Interviewer: The binder covers a patch of short helices, strands and connecting loops on a DUF2442 domain-containing protein from Parerythrobacter jejuensis.

The target sequence is MTSSENNAGTTIRNLRLVDGCIEAELTDGGLVSVPIAWYPRLARAEVEALNNWRLHPGGGGIRWPDIDEDLSLDGMRRGAPSPET

The starting minibinder is MSKEEEFKRLFKEFHELFEKVHKTLKEGEEPSEEDLDRIEALLAGLVAVTMPERLPHFKELWEETKKEGILALRGFLSNSMAHYINYAKKNYQN

A model of the two together, with the target as the first chain:
Amino acid sequence: MTSSENNAGTTIRNLRLVDGCIEAELTDGGLVSVPIAWYPRLARAEVEALNNWRLHPGGGGIRWPDIDEDLSLDGMRRGAPSPET
Amino acid sequence: MSKEEEFKRLFKEFHELFEKVHKTLKEGEEPSEEDLDRIEALLAGLVAVTMPERLPHFKELWEETKKEGILALRGFLSNSMAHYINYAKKNYQN
Repeated sequence: MTSSENNAGTTIRNLRLVDGCIEAELTDGGLVSVPIAWYPRLARAEVEALNNWRLHPGGGGIRWPDIDEDLSLDGMRRGAPSPET
Repeated sequence: MSKEEEFKRLFKEFHELFEKVHKTLKEGEEPSEEDLDRIEALLAGLVAVTMPERLPHFKELWEETKKEGILALRGFLSNSMAHYINYAKKNYQN
């Protein structure tokens, strides 16, 4: 049994915009970071719109109402880069 | 100069140059190399003052972002501006 099966209850506690990345702090203490450039609607958004985010009820994702954009925690995890260099 | 004074000076300069560069990027045009080099230097200074352990990651991500193009640069810079606005509020109470 691995910790991946215990992720069913893990949700987003908080969000931070950091140095070209979107960082989600998780309820289990973990961190998911993805480049904003992967999300064209966010990449073209104004600063004020980017700062006006809200957690989904239950913490499974994030919504930017001014941009009409949503990110799910699962989507952020799938999008995380793991390049072989 | 204190870290707070250094941050505020760098942030003011970054904000001013951001307005010029972001407008250029919104118009679908590439900023000059001089402006890109200067904004990178200002951002590197901000990283060094606030999160020095992230400086290697910033430099790598910046180079990758420049290669990716105008939309990536636009998003990176808007995201960075949002970050340092919030950093100032949290840490320096202005």

What holds them together?

Designer: Mostly the binder's fourth helix, which lies across target L17 through C21 and P40 through N51. The structures are computed, and every verdict on binding comes from a prediction about the interface, not a measurement.

Interviewer: What does R54L/L61R/R74F do?

Designer: Predicted binding is much weaker, with no reliable pose. Binder R54, in helix 3, originally forms a salt bridge with target E23, and binder R74, in helix 4, hydrogen-bonds to the target's R44 backbone. Neither hydrophobic replacement offers such side-chain bonds. The starting design carries on.

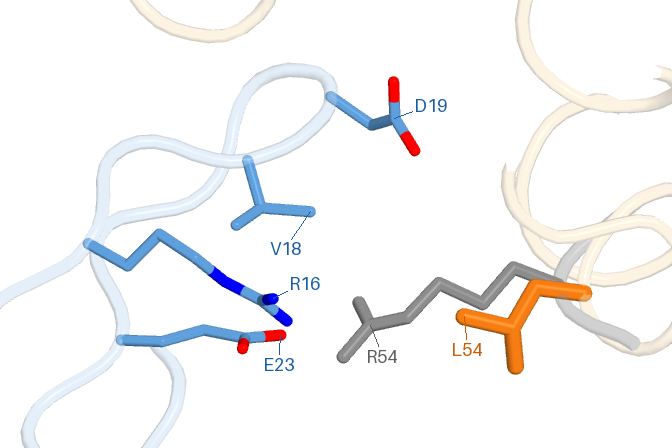
R54L overlaid on the earlier pose near target R16, V18 and E23, with the old side chain gray, the new orange and the target blue. Throughout, dashed lines are the polar contacts of just the one model drawn; the description keeps to bonds found in a majority of the models.

Interviewer: And R54F/S78T?

Designer: It is a far poorer predicted binder, without a trustworthy placement. Removing binder R54 relieves a like-charge approach to target R16 but sacrifices the E23 salt bridge. Threonine also adds a branched side chain to helix 4, so blame is uncertain.

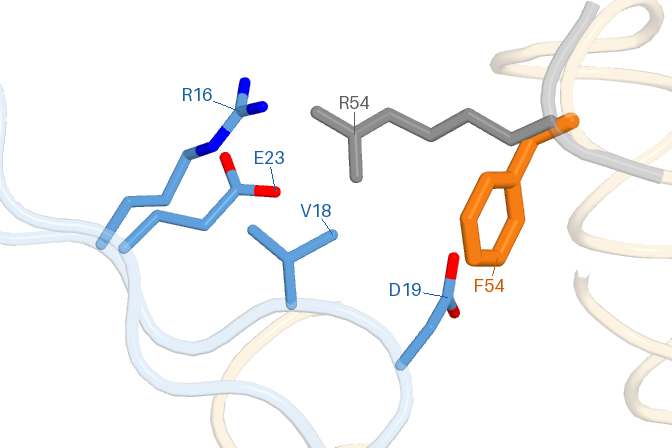
R54F on the earlier pose, beside target R16, V18 and E23.

Interviewer: How about L55Y/S78A/H83G?

Designer: Predicted affinity decreases sharply, and the pose is uncertain. Binder L55 and S78 contribute little direct contact, whereas H83 bonds to the target's L17 backbone and rests against L17 and V18. Glycine leaves that space empty and may loosen the helix.

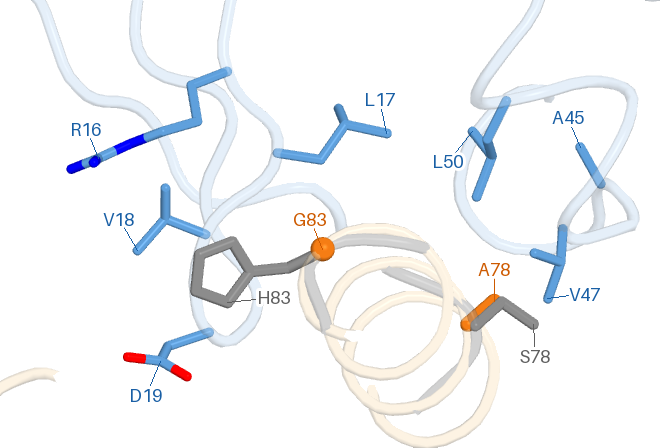
H83G and S78A on the earlier pose, with target L17, V18 and V47.

Interviewer: What happens with S80N/M81V/N86Q?

Designer: These helix 4 mutations are expected to hurt badly, and no dependable complex emerges. Valine may not reach target V47 as methionine does, and the longer glutamine could misplace the hydrogen bond to target N51.

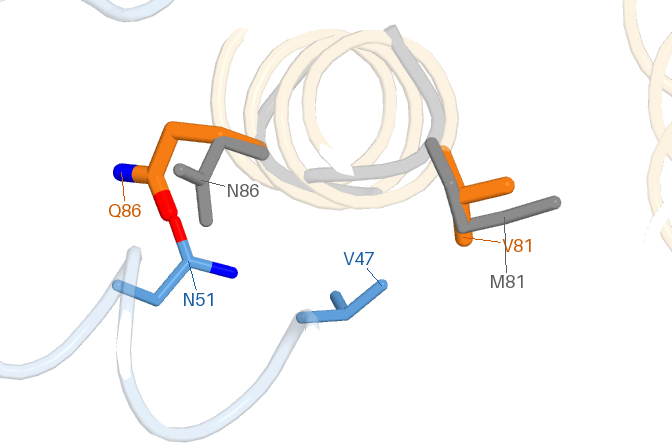
N86Q and M81V on the earlier pose, near target V47 and N51.

Interviewer: Next, F18H/R74M/H83Y?

Designer: Predicted binding is far weaker, with no settled pose. Binder F18, in helix 1, covers target V47, and histidine is more polar. The other mutations replace side chains that bond to the target's backbone at R44 and L17. Any could matter.

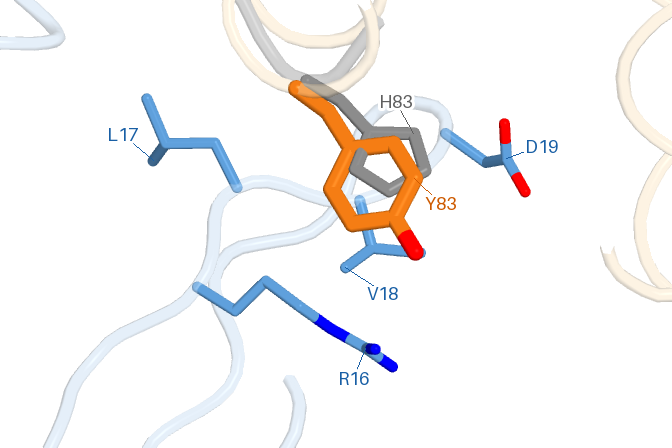
H83Y on the earlier pose, beside target L17 and V18.

Interviewer: What about E68L/S80G/Y84F?

Designer: Predicted affinity falls steeply, leaving the placement unclear. Binder E68 and S80 only graze the target. Phenylalanine lacks the hydroxyl through which Y84 can bond to target D19, and glycine may destabilize helix 4.

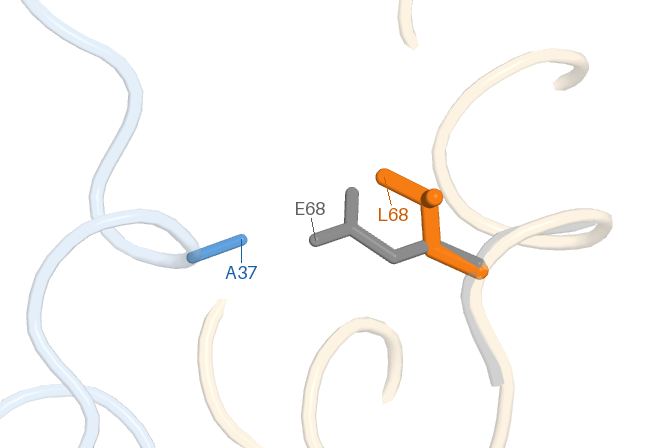
E68L on the earlier pose, near target A37.

Interviewer: And L71F/S78D?

Designer: The pair is expected to hurt greatly, with no credible pose. Binder L71 nestles against target P40, A43 and R44, where a rigid ring may not fit. Aspartate puts charge near the target's hydrophobic V47 and L50.

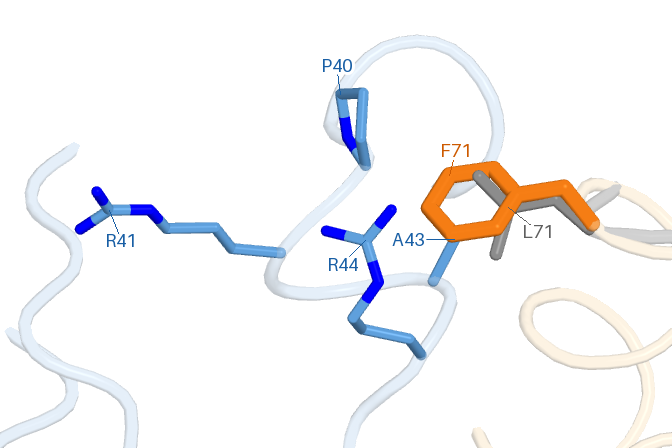
L71F on the earlier pose, against target P40, A43 and R44.

Interviewer: How does G75D/A82L fare?

Designer: It is a much poorer predicted binder and cannot be placed reliably. Binder G75 lies close enough to target A43 for their backbones to hydrogen-bond, so a side chain probably intrudes. Leucine might also crowd target L17 and V47.

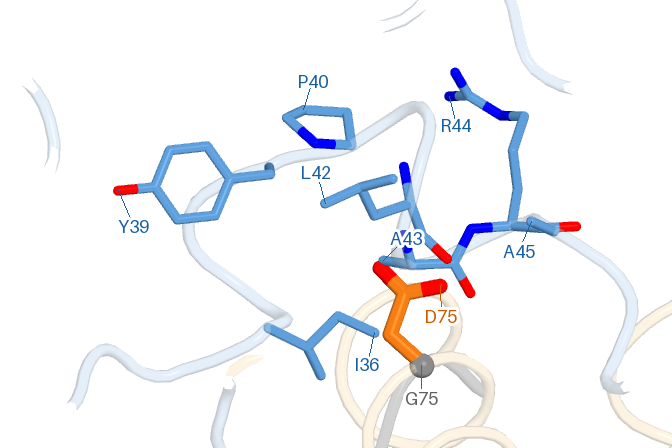
G75D on the earlier pose, near target I36, P40 and A43.

Interviewer: What of R74K/M81P?

Designer: Predicted binding is much weaker, with an unresolved pose. Lysine keeps the charge but may not reproduce arginine's bond to the target's R44 backbone. Proline, lacking a backbone NH, probably distorts helix 4, so lysine cannot be judged separately.

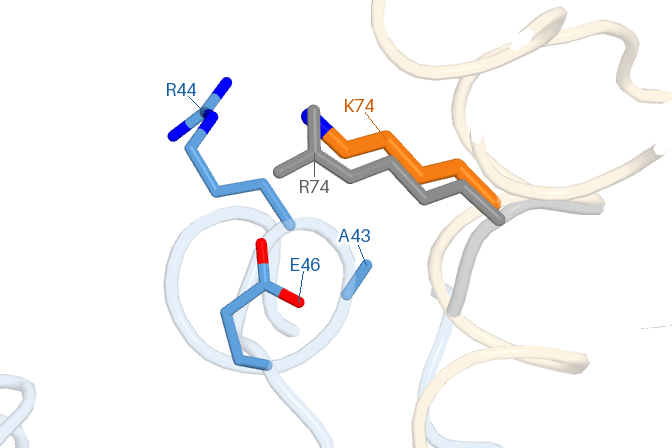
R74K on the earlier pose, beside target R44 and E46.

Interviewer: And F18M/G75E?

Designer: A large decrease in predicted affinity follows, without a convincing pose. Methionine replaces the ring against target V47, while glutamate brings bulk and charge to the tight approach at target A43.

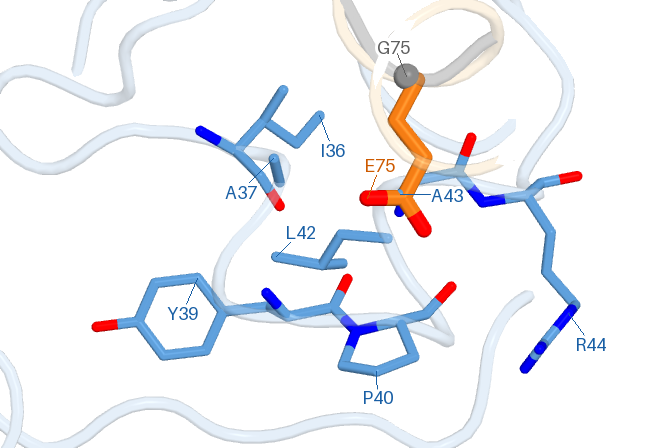
G75E on the earlier pose, near target I36, P40 and A43.

Interviewer: What does K26R/R74I/G75A give?

Designer: A far poorer predicted binder, again with no firm placement. Arginine could in principle keep helix 1's salt bridge with target E46. Isoleucine cannot replace arginine's hydrogen bond, though, and even alanine might crowd target A43.

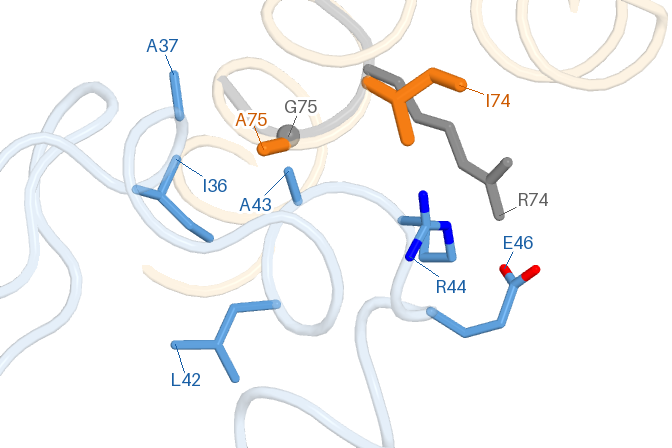
G75A and R74I on the earlier pose, by target A43 and R44.

Interviewer: How about F18Y/N79L/A82N?

Designer: Predicted binding is far weaker, though here there is a pose to read. Binder N79 originally hydrogen-bonds to the target backbone from V18 through C21. Leucine packs in that spot but makes none of those bonds, plausibly leaving polar groups unpaired. Binder Y18 hardly reaches target V47, and binder H83 and Y84 lose their hydrogen bonds. New packing by binder N82 on target V47 and N51, and a salt bridge from binder R54 to target D19, do not compensate.

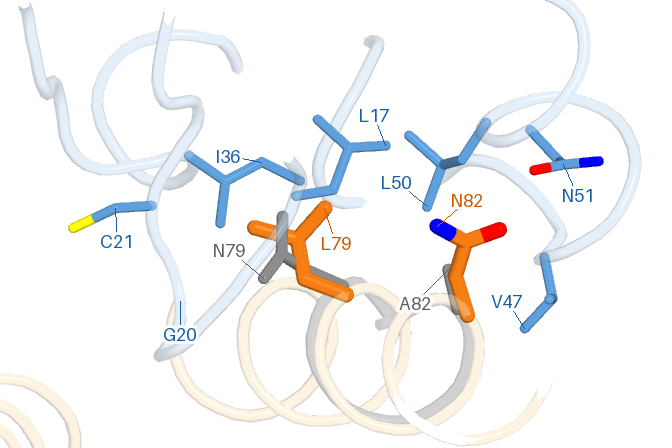
N79L and A82N among target L17, G20, C21, V47 and N51.

Interviewer: And F76Y/A82F?

Designer: This is expected to hurt severely, and the pose is unreliable. Binder F76 lies on target D19 and G20, where a hydroxyl may be awkward. Phenylalanine could also overfill the space near target L17, V47 and N51.

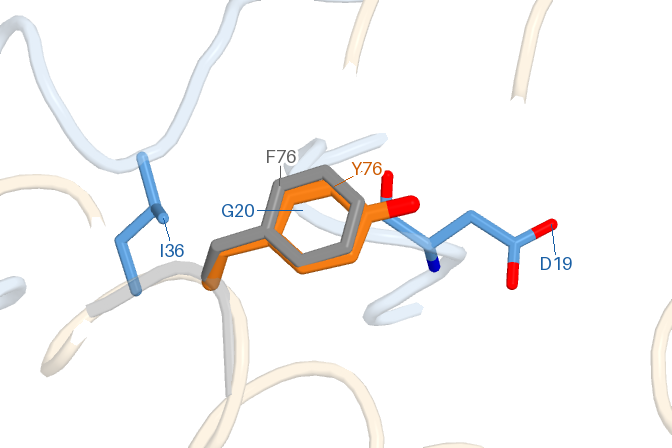
F76Y on the earlier pose, by target D19, G20 and I36.

Interviewer: What happens with L55Y/S80K?

Designer: Predicted binding is stronger, making this the best design so far. Where binder S80 only brushed target D19, lysine forms a salt bridge, and binder R54 now pairs with D19 too. Binder G75 loses its backbone bond, and N79 loses contact with target I36 and its bond to D19. Binder Y55 makes no steady contact, so charge pairing is the likelier explanation, although neither mutation is isolated.

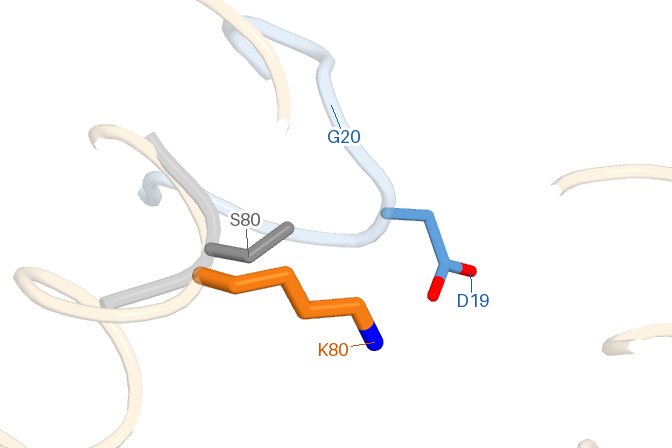
S80K beside target D19 and G20.

Interviewer: From there, F18R/N79D?

Designer: Predicted affinity decreases sharply from the new best, with no dependable pose. Arginine puts charge against the target's hydrophobic V47. Aspartate resembles asparagine in shape but cannot donate hydrogen bonds to backbone carbonyls, and it may repel target D19.

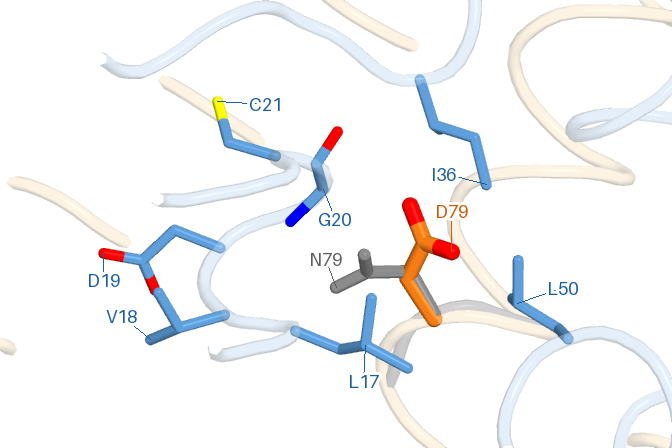
N79D on the earlier pose, beside target V18 through C21.

Interviewer: And M51E/L61R/S78A?

Designer: It is a better predicted binder, and all three mutations carry forward. Glutamate in the binder's loop forms a salt bridge with target R16, whereas methionine originally leaned on target V18. Binder R61 extends leucine's packing from target D19 to C21, and binder H57 gains a hydrogen bond to D19. Binder A78, like serine, hardly makes contact. L61R and S78A both appeared in much poorer predicted binders, so the accompanying mutations evidently matter.

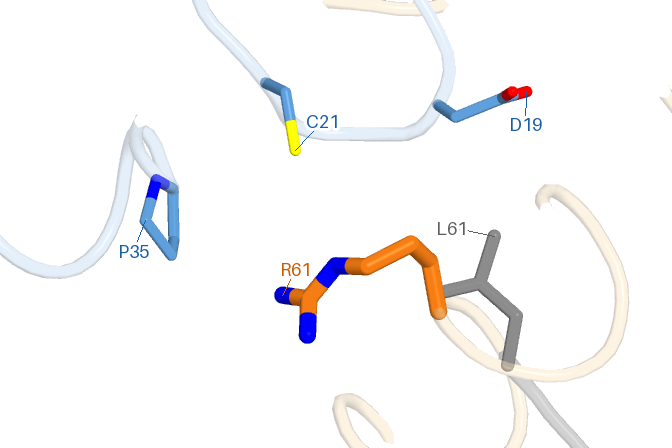
L61R near target D19, C21 and P35.

Interviewer: What about E51N/N79S/H83F?

Designer: Predicted binding is weaker, so the best design so far stays. Neutral asparagine loses the salt bridge to target R16. The shorter serine keeps only the backbone bond to target G20, and phenylalanine retains packing on target V18 but loses the bond to L17. Binder G75's backbone bond, which had returned, also goes. Lost polar pairing probably explains the decline.

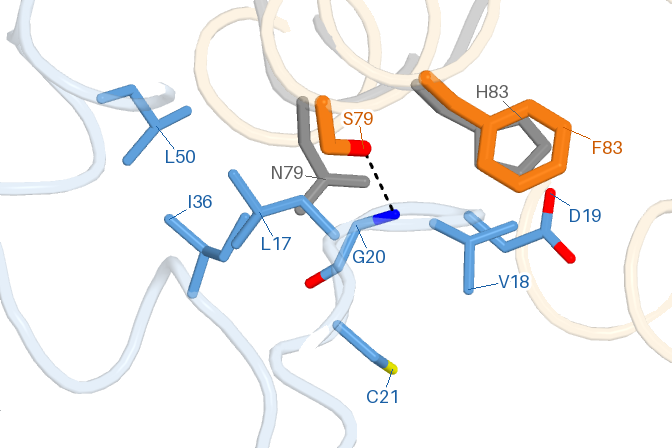
N79S and H83F alongside target L17 through C21.

Interviewer: Which design is best overall?

Designer: The one carrying M51E/L55Y/L61R/S78A/S80K. Its predicted binding is far stronger than the starting design's, and its modelled interface is confident.

Its sequence is MSKEEEFKRLFKEFHELFEKVHKTLKEGEEPSEEDLDRIEALLAGLVAVTEPERYPHFKERWEETKKEGILALRGFLANKMAHYINYAKKNYQN

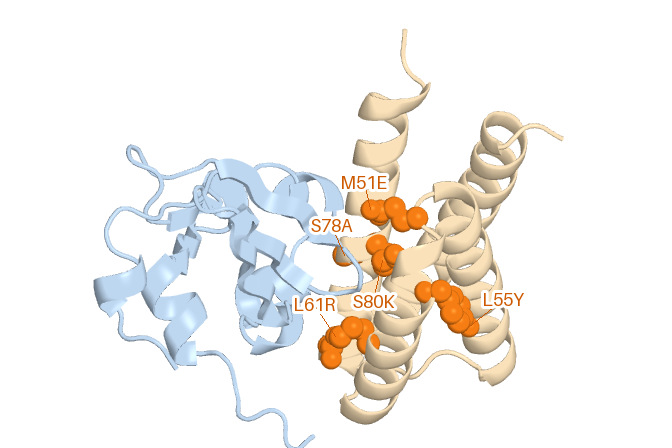
The final complex, with the target pale blue, the binder pale orange and the mutated side chains as orange spheres.

Interviewer: What does this target want from a binder?

Designer: The predictions favor polar side chains matched to its exposed backbone: binder N79 along target V18 through C21, H83 at target L17 and R74 at target R44. They favor complementary charges, with binder K80 and R54 at target D19, R54 also at target E23, binder E51 at target R16 and binder K26 at target E46. Binder N86 adds a hydrogen bond to target N51.

The favored hydrophobic packing comes from binder F18 and M81 on target V47, binder L71 on the target's P40 to R44 stretch, and binder F76 on the D19 loop. The predictions discourage a side chain at binder 75, bulk at 82, proline in helix 4 and trading polar anchors for hydrophobic groups. Since every variant combines mutations, these preferences remain inferences.